A binder for this site on N-alpha-acetyltransferase 40 from Methanomicrobia has to match two kinds of surface at once. Helices and a connecting loop present aromatic and aliphatic side chains bordered by charges, while the neighboring strands mix small, polar and nonpolar groups. Covering nonpolar surface is generally favorable, but every polar group taken out of water needs a new partner.

The target sequence, possibly one domain of the protein, is: MKKIERCQLKDFNEGDIAFIVTITKENMAPLIKEAWGLDWDKSFEERYVKDLRSSGVVKKIYKGDKLVGYCWFSEHDKDNEVFINSIQLGKDYQGKGTGVQVLKLIEHIALNRNMKYLSLAVQETNLNAIGVYQRFGFCEVSRGNGSILMRKLIVRS

The starting minibinder, of 69 residues, is: MIKKGNLRIIEYEKDGKRYIRVIFPDFYQRLSPMQRYFFIKLLRRFLRKNGYKVDEDTEVEIEFEGRRR

Folding the sequences together gives this model.
Amino acid sequence: MKKIERCQLKDFNEGDIAFIVTITKENMAPLIKEAWGLDWDKSFEERYVKDLRSSGVVKKIYKGDKLVGYCWFSEHDKDNEVFINSIQLGKDYQGKGTGVQVLKLIEHIALNRNMKYLSLAVQETNLNAIGVYQRFGFCEVSRGNGSILMRKLIVRS
Amino acid sequence: MIKKGNLRIIEYEKDGKRYIRVIFPDFYQRLSPMQRYFFIKLLRRFLRKNGYKVDEDTEVEIEFEGRRR
Repeated sequence: MKKIERCQLKDFNEGDIAFIVTITKENMAPLIKEAWGLDWDKSFEERYVKDLRSSGVVKKIYKGDKLVGYCWFSEHDKDNEVFINSIQLGKDYQGKGTGVQVLKLIEHIALNRNMKYLSLAVQETNLNAIGVYQRFGFCEVSRGNGSILMRKLIVRS
Repeated sequence: MIKKGNLRIIEYEKDGKRYIRVIFPDFYQRLSPMQRYFFIKLLRRFLRKNGYKVDEDTEVEIEFEGRRR
């Protein structure tokens, strides 16, 4: 039985920082170690939080009343794109279509802002995420230094 | 991890702070904030191994000058 549960995006606030750091570390620290041999540390956490506060749009992801993750994206007008800085879902919500729902919501936002592209960078070692992005219609633009730049042309229907 | 090759490395000072800009002339790329942080951390290590002075007061910057496909 296919059931598509509705996701909603809600504004982030300062009380959400601990959640964002925790979920990002849980999902990404192993992949960073695998990709670059570097450890997740406090100096990175401080920089990540600083960047989150100062640029782009950060939204919490809800399914019903459940906080299931967050997304962070930026408009790059000169490149006619919305660049997805991060999408992080709790492990219980991975592989269940939630990521695709979030991508659709971000794509809708990008379309409403007259952007032509969605773009993102993903670690080469993050095979699960790469698969999700490819099935959503992202294509590889470049690859190097452990990272893959991917892009999708937004099609107005 | 970091490849040798067509890197251009420019050292400069601005407002009393020392900078090292590393330019990848043939590579089109954009990094997420997380990737940029860790890539620069690797790049700082690479620069030290290649004789550049990289300390806490040194700002390392990257630039990708490759053309879009």

All structures and effects on binding here are computed from a model's assessment of the interface, and none is measured.

The binder's first helix, including P33 through L42, lies against the target's helices and reaches its strands. The preceding binder loop, including F27, Y28 and R30, mainly meets those strands. Each design makes one or more swaps in the parent sequence, meaning the best sequence so far.

## Design 1: F27D/P33M/L42N

The swaps F27D/P33M/L42N are predicted to weaken binding greatly. In the parent sequence, F27 rests against target R143 and G144, P33 against target W72 and N85, and L42 against target W36 and L38. The new complex cannot be placed reliably. Putting polar groups at two nonpolar positions may be costly, as may replacing the compact proline, but these effects cannot be separated.

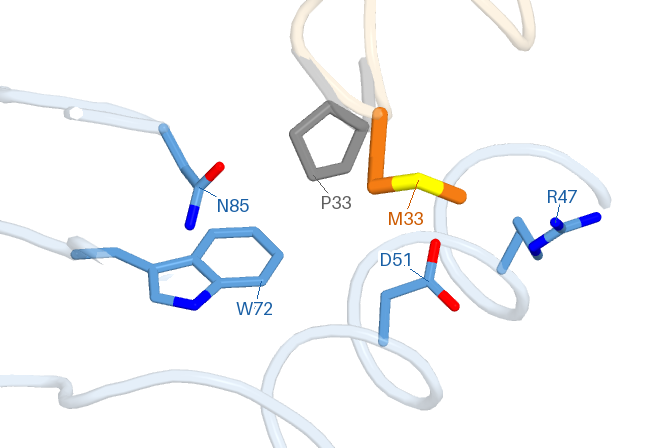
Binder P33M near target W72 and N85, with the old side chain gray, the new one orange and target residues blue. Here and below, any dashes link polar atoms that lie close in one sampled model; the description keeps to bonds found in a majority of the models.

## Design 2: K41F

Predicted affinity falls with K41F. On the binder helix, lysine touches target L38 and forms a salt bridge with target D41. Phenylalanine keeps the L38 contact but cannot pair with a carboxylate, which probably explains the loss. Binder R30 also leaves target H76 and approaches the like-charged target R151.

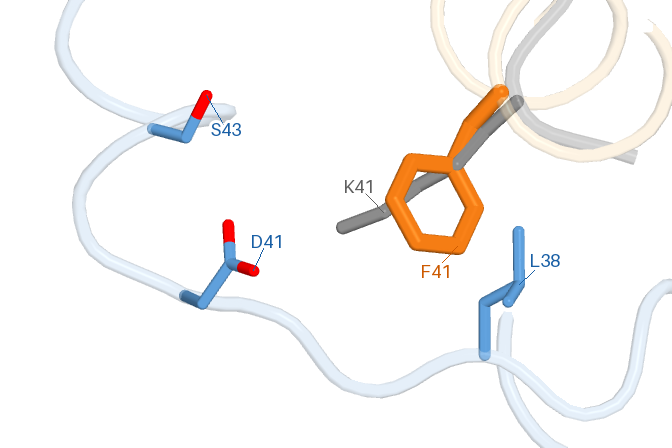
Binder K41F with target L38, D41 and S43.

## Design 3: Y37L

Y37L is predicted to be neutral and is not kept. The helix tyrosine hydrogen-bonds to target S43 and the F44 backbone while lying against F44 and R47. Leucine gives up those bonds, keeps the packing and adds target Y48, while the binder loop loses some strand contacts. The added nonpolar contact may offset these losses.

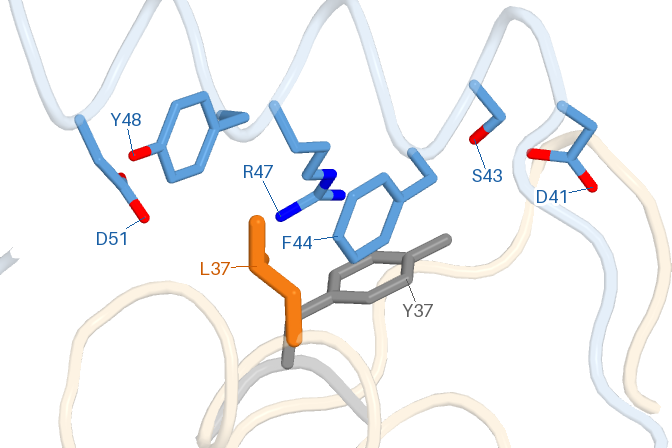
Binder Y37L with target S43, F44, R47 and Y48.

## Design 4: F27Y/F38Y/K41R

The calculation disfavors F27Y/F38Y/K41R. Binder Y27 trades contact with target R143 for a hydrogen bond to N145. Binder Y38 keeps its nonpolar neighbors and bonds to the target D39 backbone, and binder R41 retains the salt bridge but leaves target L38. The contacts identify no clear cause, although new hydrogen bonds need not repay the cost of removing hydroxyls from water.

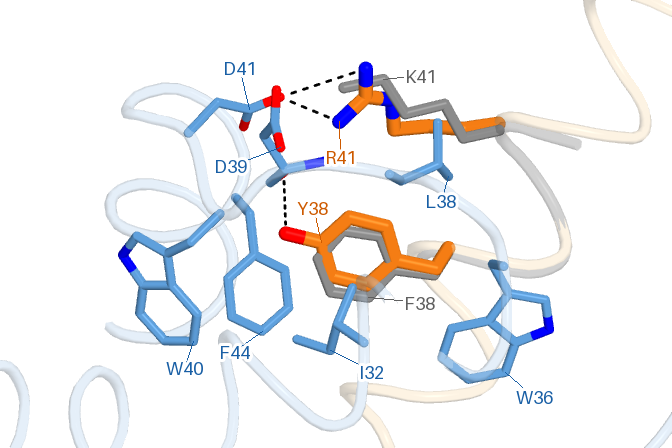
Binder F38Y/K41R with target W36, L38, D39, D41 and F44.

## Design 5: Q35N/F39N/L42I

With Q35N/F39N/L42I, predicted affinity falls sharply. All three swaps lie in the binder helix. Q35 originally touches target W36 and A121 and hydrogen-bonds to S147, while binder F39 meets target N145. Shortening the amide, removing the ring or moving the branch at position 42 could each spoil the fit, but the model gives no dependable arrangement to inspect.

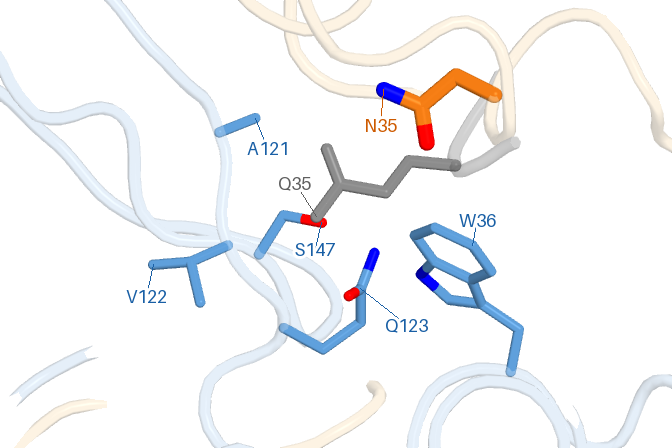
Binder Q35N with target W36, A121 and S147.

## Design 6: Q35R

Q35R alone is predicted to be strongly deleterious. The binder no longer docks with confidence, so the arginine's contacts are unknown. A long, charged side chain plausibly suits the space beside target W36 and A121 much less well than a neutral glutamine. This single swap marks binder position 35 as sensitive.

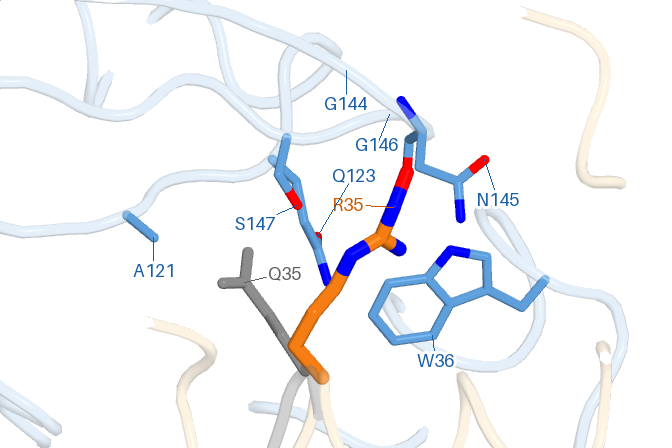
Binder Q35R with target W36, A121, Q123 and S147.

## Design 7: Q35M/Y37Q/F39M

The combination Q35M/Y37Q/F39M is heavily disfavored by the calculation. It strips the binder helix of the amide that bonds to target S147 and of the rings that meet target F44, R47 and N145. No trustworthy complex emerges, and with both rings gone, the result cannot establish whether methionine at 35 would be tolerated alone.

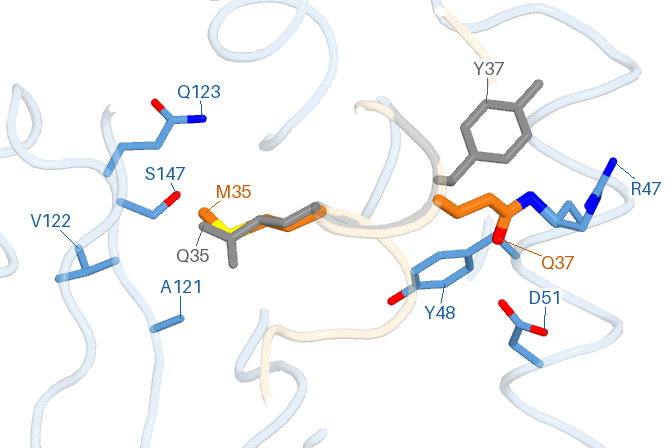
Binder Q35M/Y37Q with target R47, Y48, A121 and S147.

## Design 8: M1T/I2R/Q35W

A large drop in predicted affinity follows M1T/I2R/Q35W. The binder's first two residues lose their glancing target contacts. Binder W35 reaches target M28, I32 and W36 but lacks the glutamine's links to A121 and S147. The binder shifts, gaining contacts with target N145 while its Y28 leaves target V141, S142 and L149. The indole may be too bulky for the original arrangement, though its effect is not isolated.

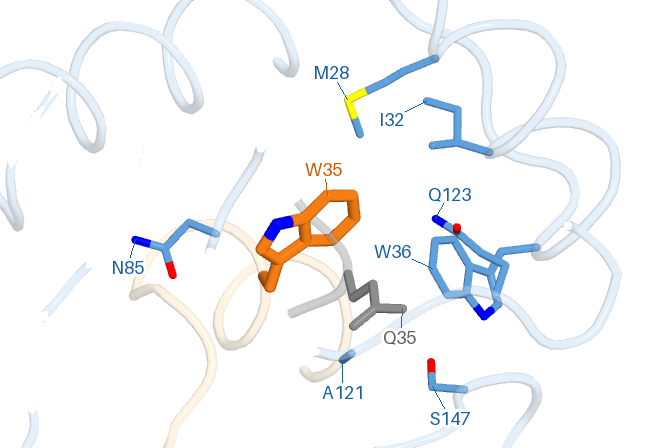
Binder Q35W with target M28, I32, W36 and A121.

## Design 9: F27A/Y28W/Q29N

The loop swaps F27A/Y28W/Q29N are predicted to weaken binding. Binder W28 spreads over target S142 to G144 and S147 to L149, bonding to the G144 backbone in place of the tyrosine's bonds to S142 and R151. Binder A27 and N29, however, make no persistent contact. One broader footprint apparently fails to compensate for what the loop gives up.

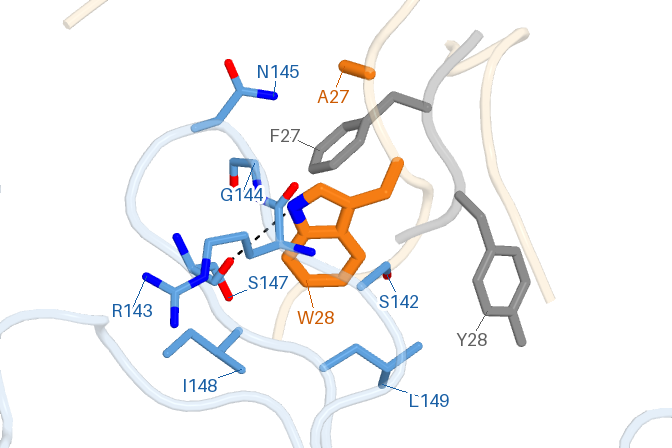
Binder F27A/Y28W with target S142, R143, G144 and L149.

## Design 10: M1F/F24V/R68M

M1F/F24V/R68M is predicted to be deleterious, so the parent sequence is still the starting one. Binder F1 gains packing against target A35, W36 and N145, but binder position 68 loses target R151, and Y28 loses target V141, S142 and L149. Position 24, in a binder strand, has no lasting target contact before or after, so any effect there is probably indirect.

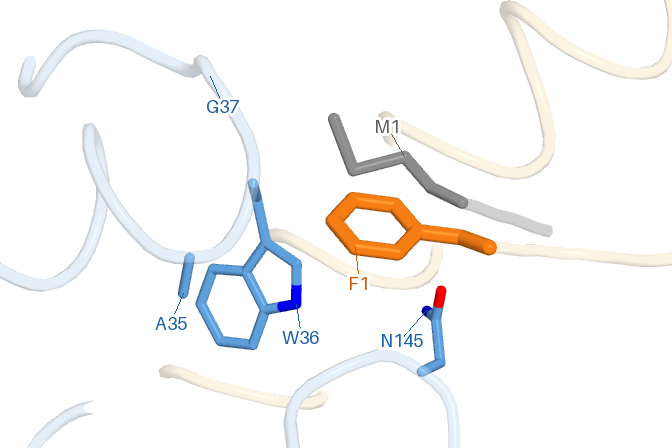
Binder M1F with target A35, W36 and N145.

## Design 11: F27L

Predicted affinity rises with F27L, which enters the parent sequence. Leucine keeps the loop's contact with target G144 and releases R143. Binder R30 leaves target H76 to lie against D79, nearer R151, and binder Y37 now touches target S43 without a hydrogen bond. These mixed changes do not clearly explain the gain; a medium-sized nonpolar group may simply seat the loop better.

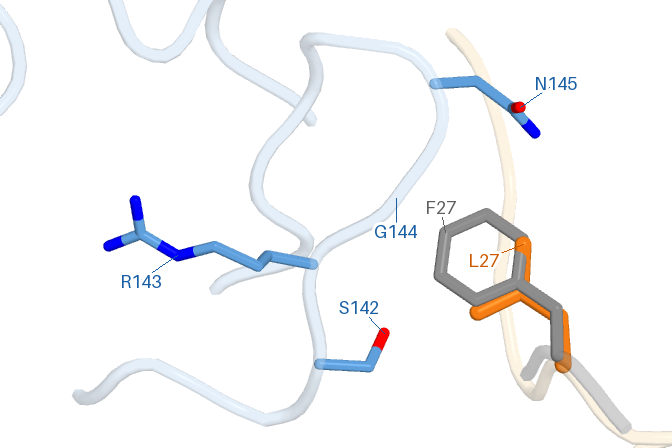
Binder F27L with target R143, G144 and N145.

## Design 12: G5E/M34I/Q35L

G5E/M34I/Q35L is predicted to strengthen binding, and all three swaps are carried forward. Binder L35 sacrifices the hydrogen bond to target S147 but adds W36, V122 and Q123 to the existing A121 contact. Binder I34 exchanges target I32 for W40, while position 5 remains off the interface. Leucine plausibly fills its space without arginine's charge or tryptophan's bulk, although the credit belongs to the set.

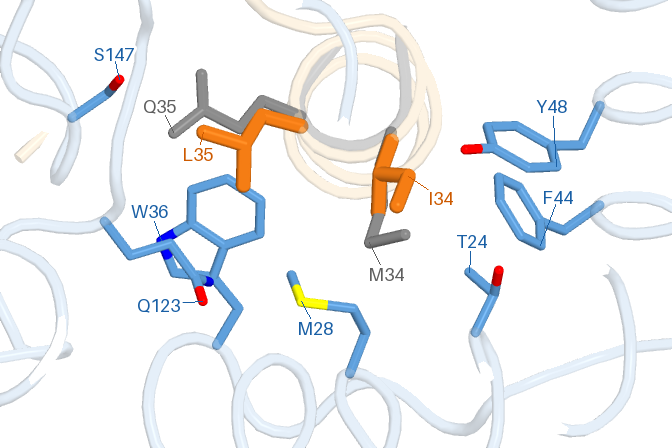
Binder M34I/Q35L with target M28, W36, F44, Y48 and Q123.

## Design 13: Q29M/E56D/R68L

The calculation favors Q29M/E56D/R68L, and this design becomes the parent sequence. Binder M29 replaces hydrogen bonds to the target G144 and S147 backbones with packing against R143, S147 and L149. Binder L68 meets target V141, whereas the arginine sits against target Y117 and the positively charged R151. Binder position 56 has no regular target partner. Better packing and relief of repulsion may both contribute.

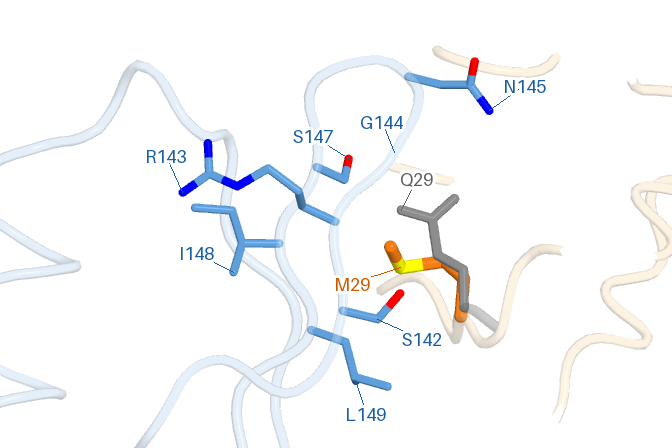
Binder Q29M with target R143, S147 and L149.

## Design 14: M1G

M1G leaves predicted affinity essentially unchanged and is not adopted. With methionine or glycine, the binder's first residue only grazes target N145. Removing the whole side chain at no apparent cost suggests that it contributes little to the interface.

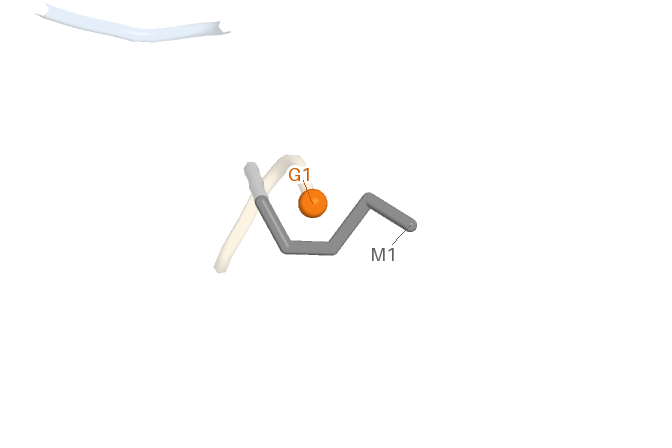
Binder M1G, with no target residue near enough to be drawn.

## Design 15: I34V

The swap I34V is predicted to be neutral, and the parent sequence keeps isoleucine. Valine, one methylene smaller, touches the same target residues: M28, I32, W40, F44 and Y48. This nonpolar cluster seems to accept either branched side chain from the binder helix.

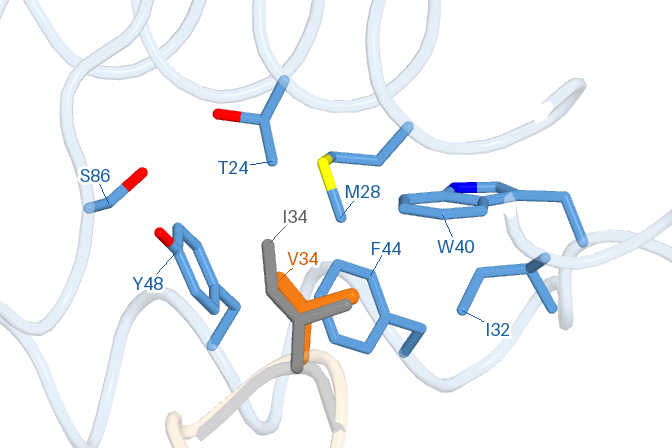
Binder I34V with target M28, I32, W40, F44 and Y48.

## Design 16: L31R/Y37W/F38Y

L31R/Y37W/F38Y is predicted to weaken binding severely and is discarded. In the parent sequence, loop residue L31 lightly brushes target F83, A121 and S147, Y37 bonds to target D41 and the F44 backbone, and F38 sits among nonpolar target side chains. The new binding geometry is uncertain, so added charge, bulk and polarity are all possible causes. F38Y also appears in design 4, but never alone.

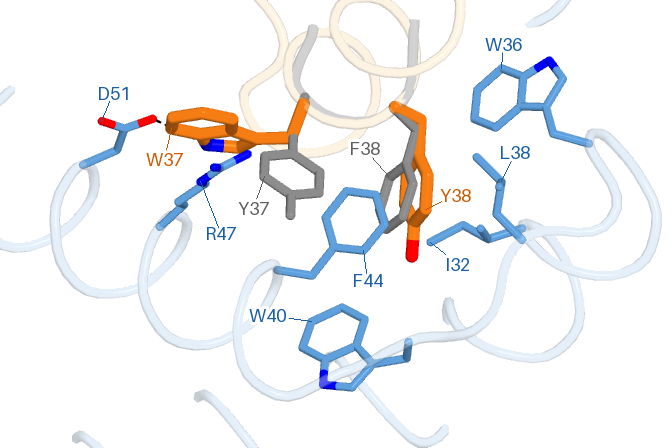
Binder Y37W/F38Y with target I32, W36, W40, F44 and R47.

## What the target wants

The best sequence is design 13, which carries G5E/F27L/Q29M/M34I/Q35L/E56D/R68L. Its interface is modelled with confidence, and it is predicted to bind far better than the starting minibinder.

Its sequence is: MIKKENLRIIEYEKDGKRYIRVIFPDLYMRLSPILRYFFIKLLRRFLRKNGYKVDDDTEVEIEFEGRLR

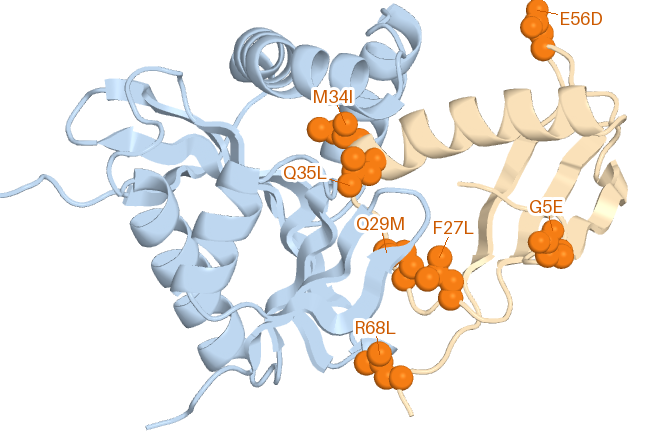
The whole final complex, with the target pale blue, the binder pale orange and side chains that differ from the start as orange spheres.

The predictions favor a binder helix with a nonpolar face of well-matched size. Binder P33 sits against target Y48, W72 and N85, and isoleucine or valine at 34 fits the cluster around target M28 and F44. Leucine at 35 spans target W36 and A121 to Q123, while binder F38, F39 and L42 cover target W36 and its surroundings. At the edge, binder position 37 accepts tyrosine or, in the starting sequence, leucine, and position 41 favors a lysine paired with target D41 over phenylalanine.

In the binder loop, the favored pattern is leucine at 27 against target G144, Y28 with its backbone bonded to target S142, methionine at 29 against target L149, and R30 paired with target D79 and E81. Near the binder's end, leucine at 68 avoids a like charge beside target R151. Of the retained swaps, only F27L is supported by a test on its own.

The calculations argue against arginine at binder position 35 and, less directly, against tryptophan there, tyrosine at 38 and polar replacements for the nonpolar contact residues. Overall, they favor close nonpolar packing with the flanking salt bridges preserved over the addition of hydrogen bonds or bulk.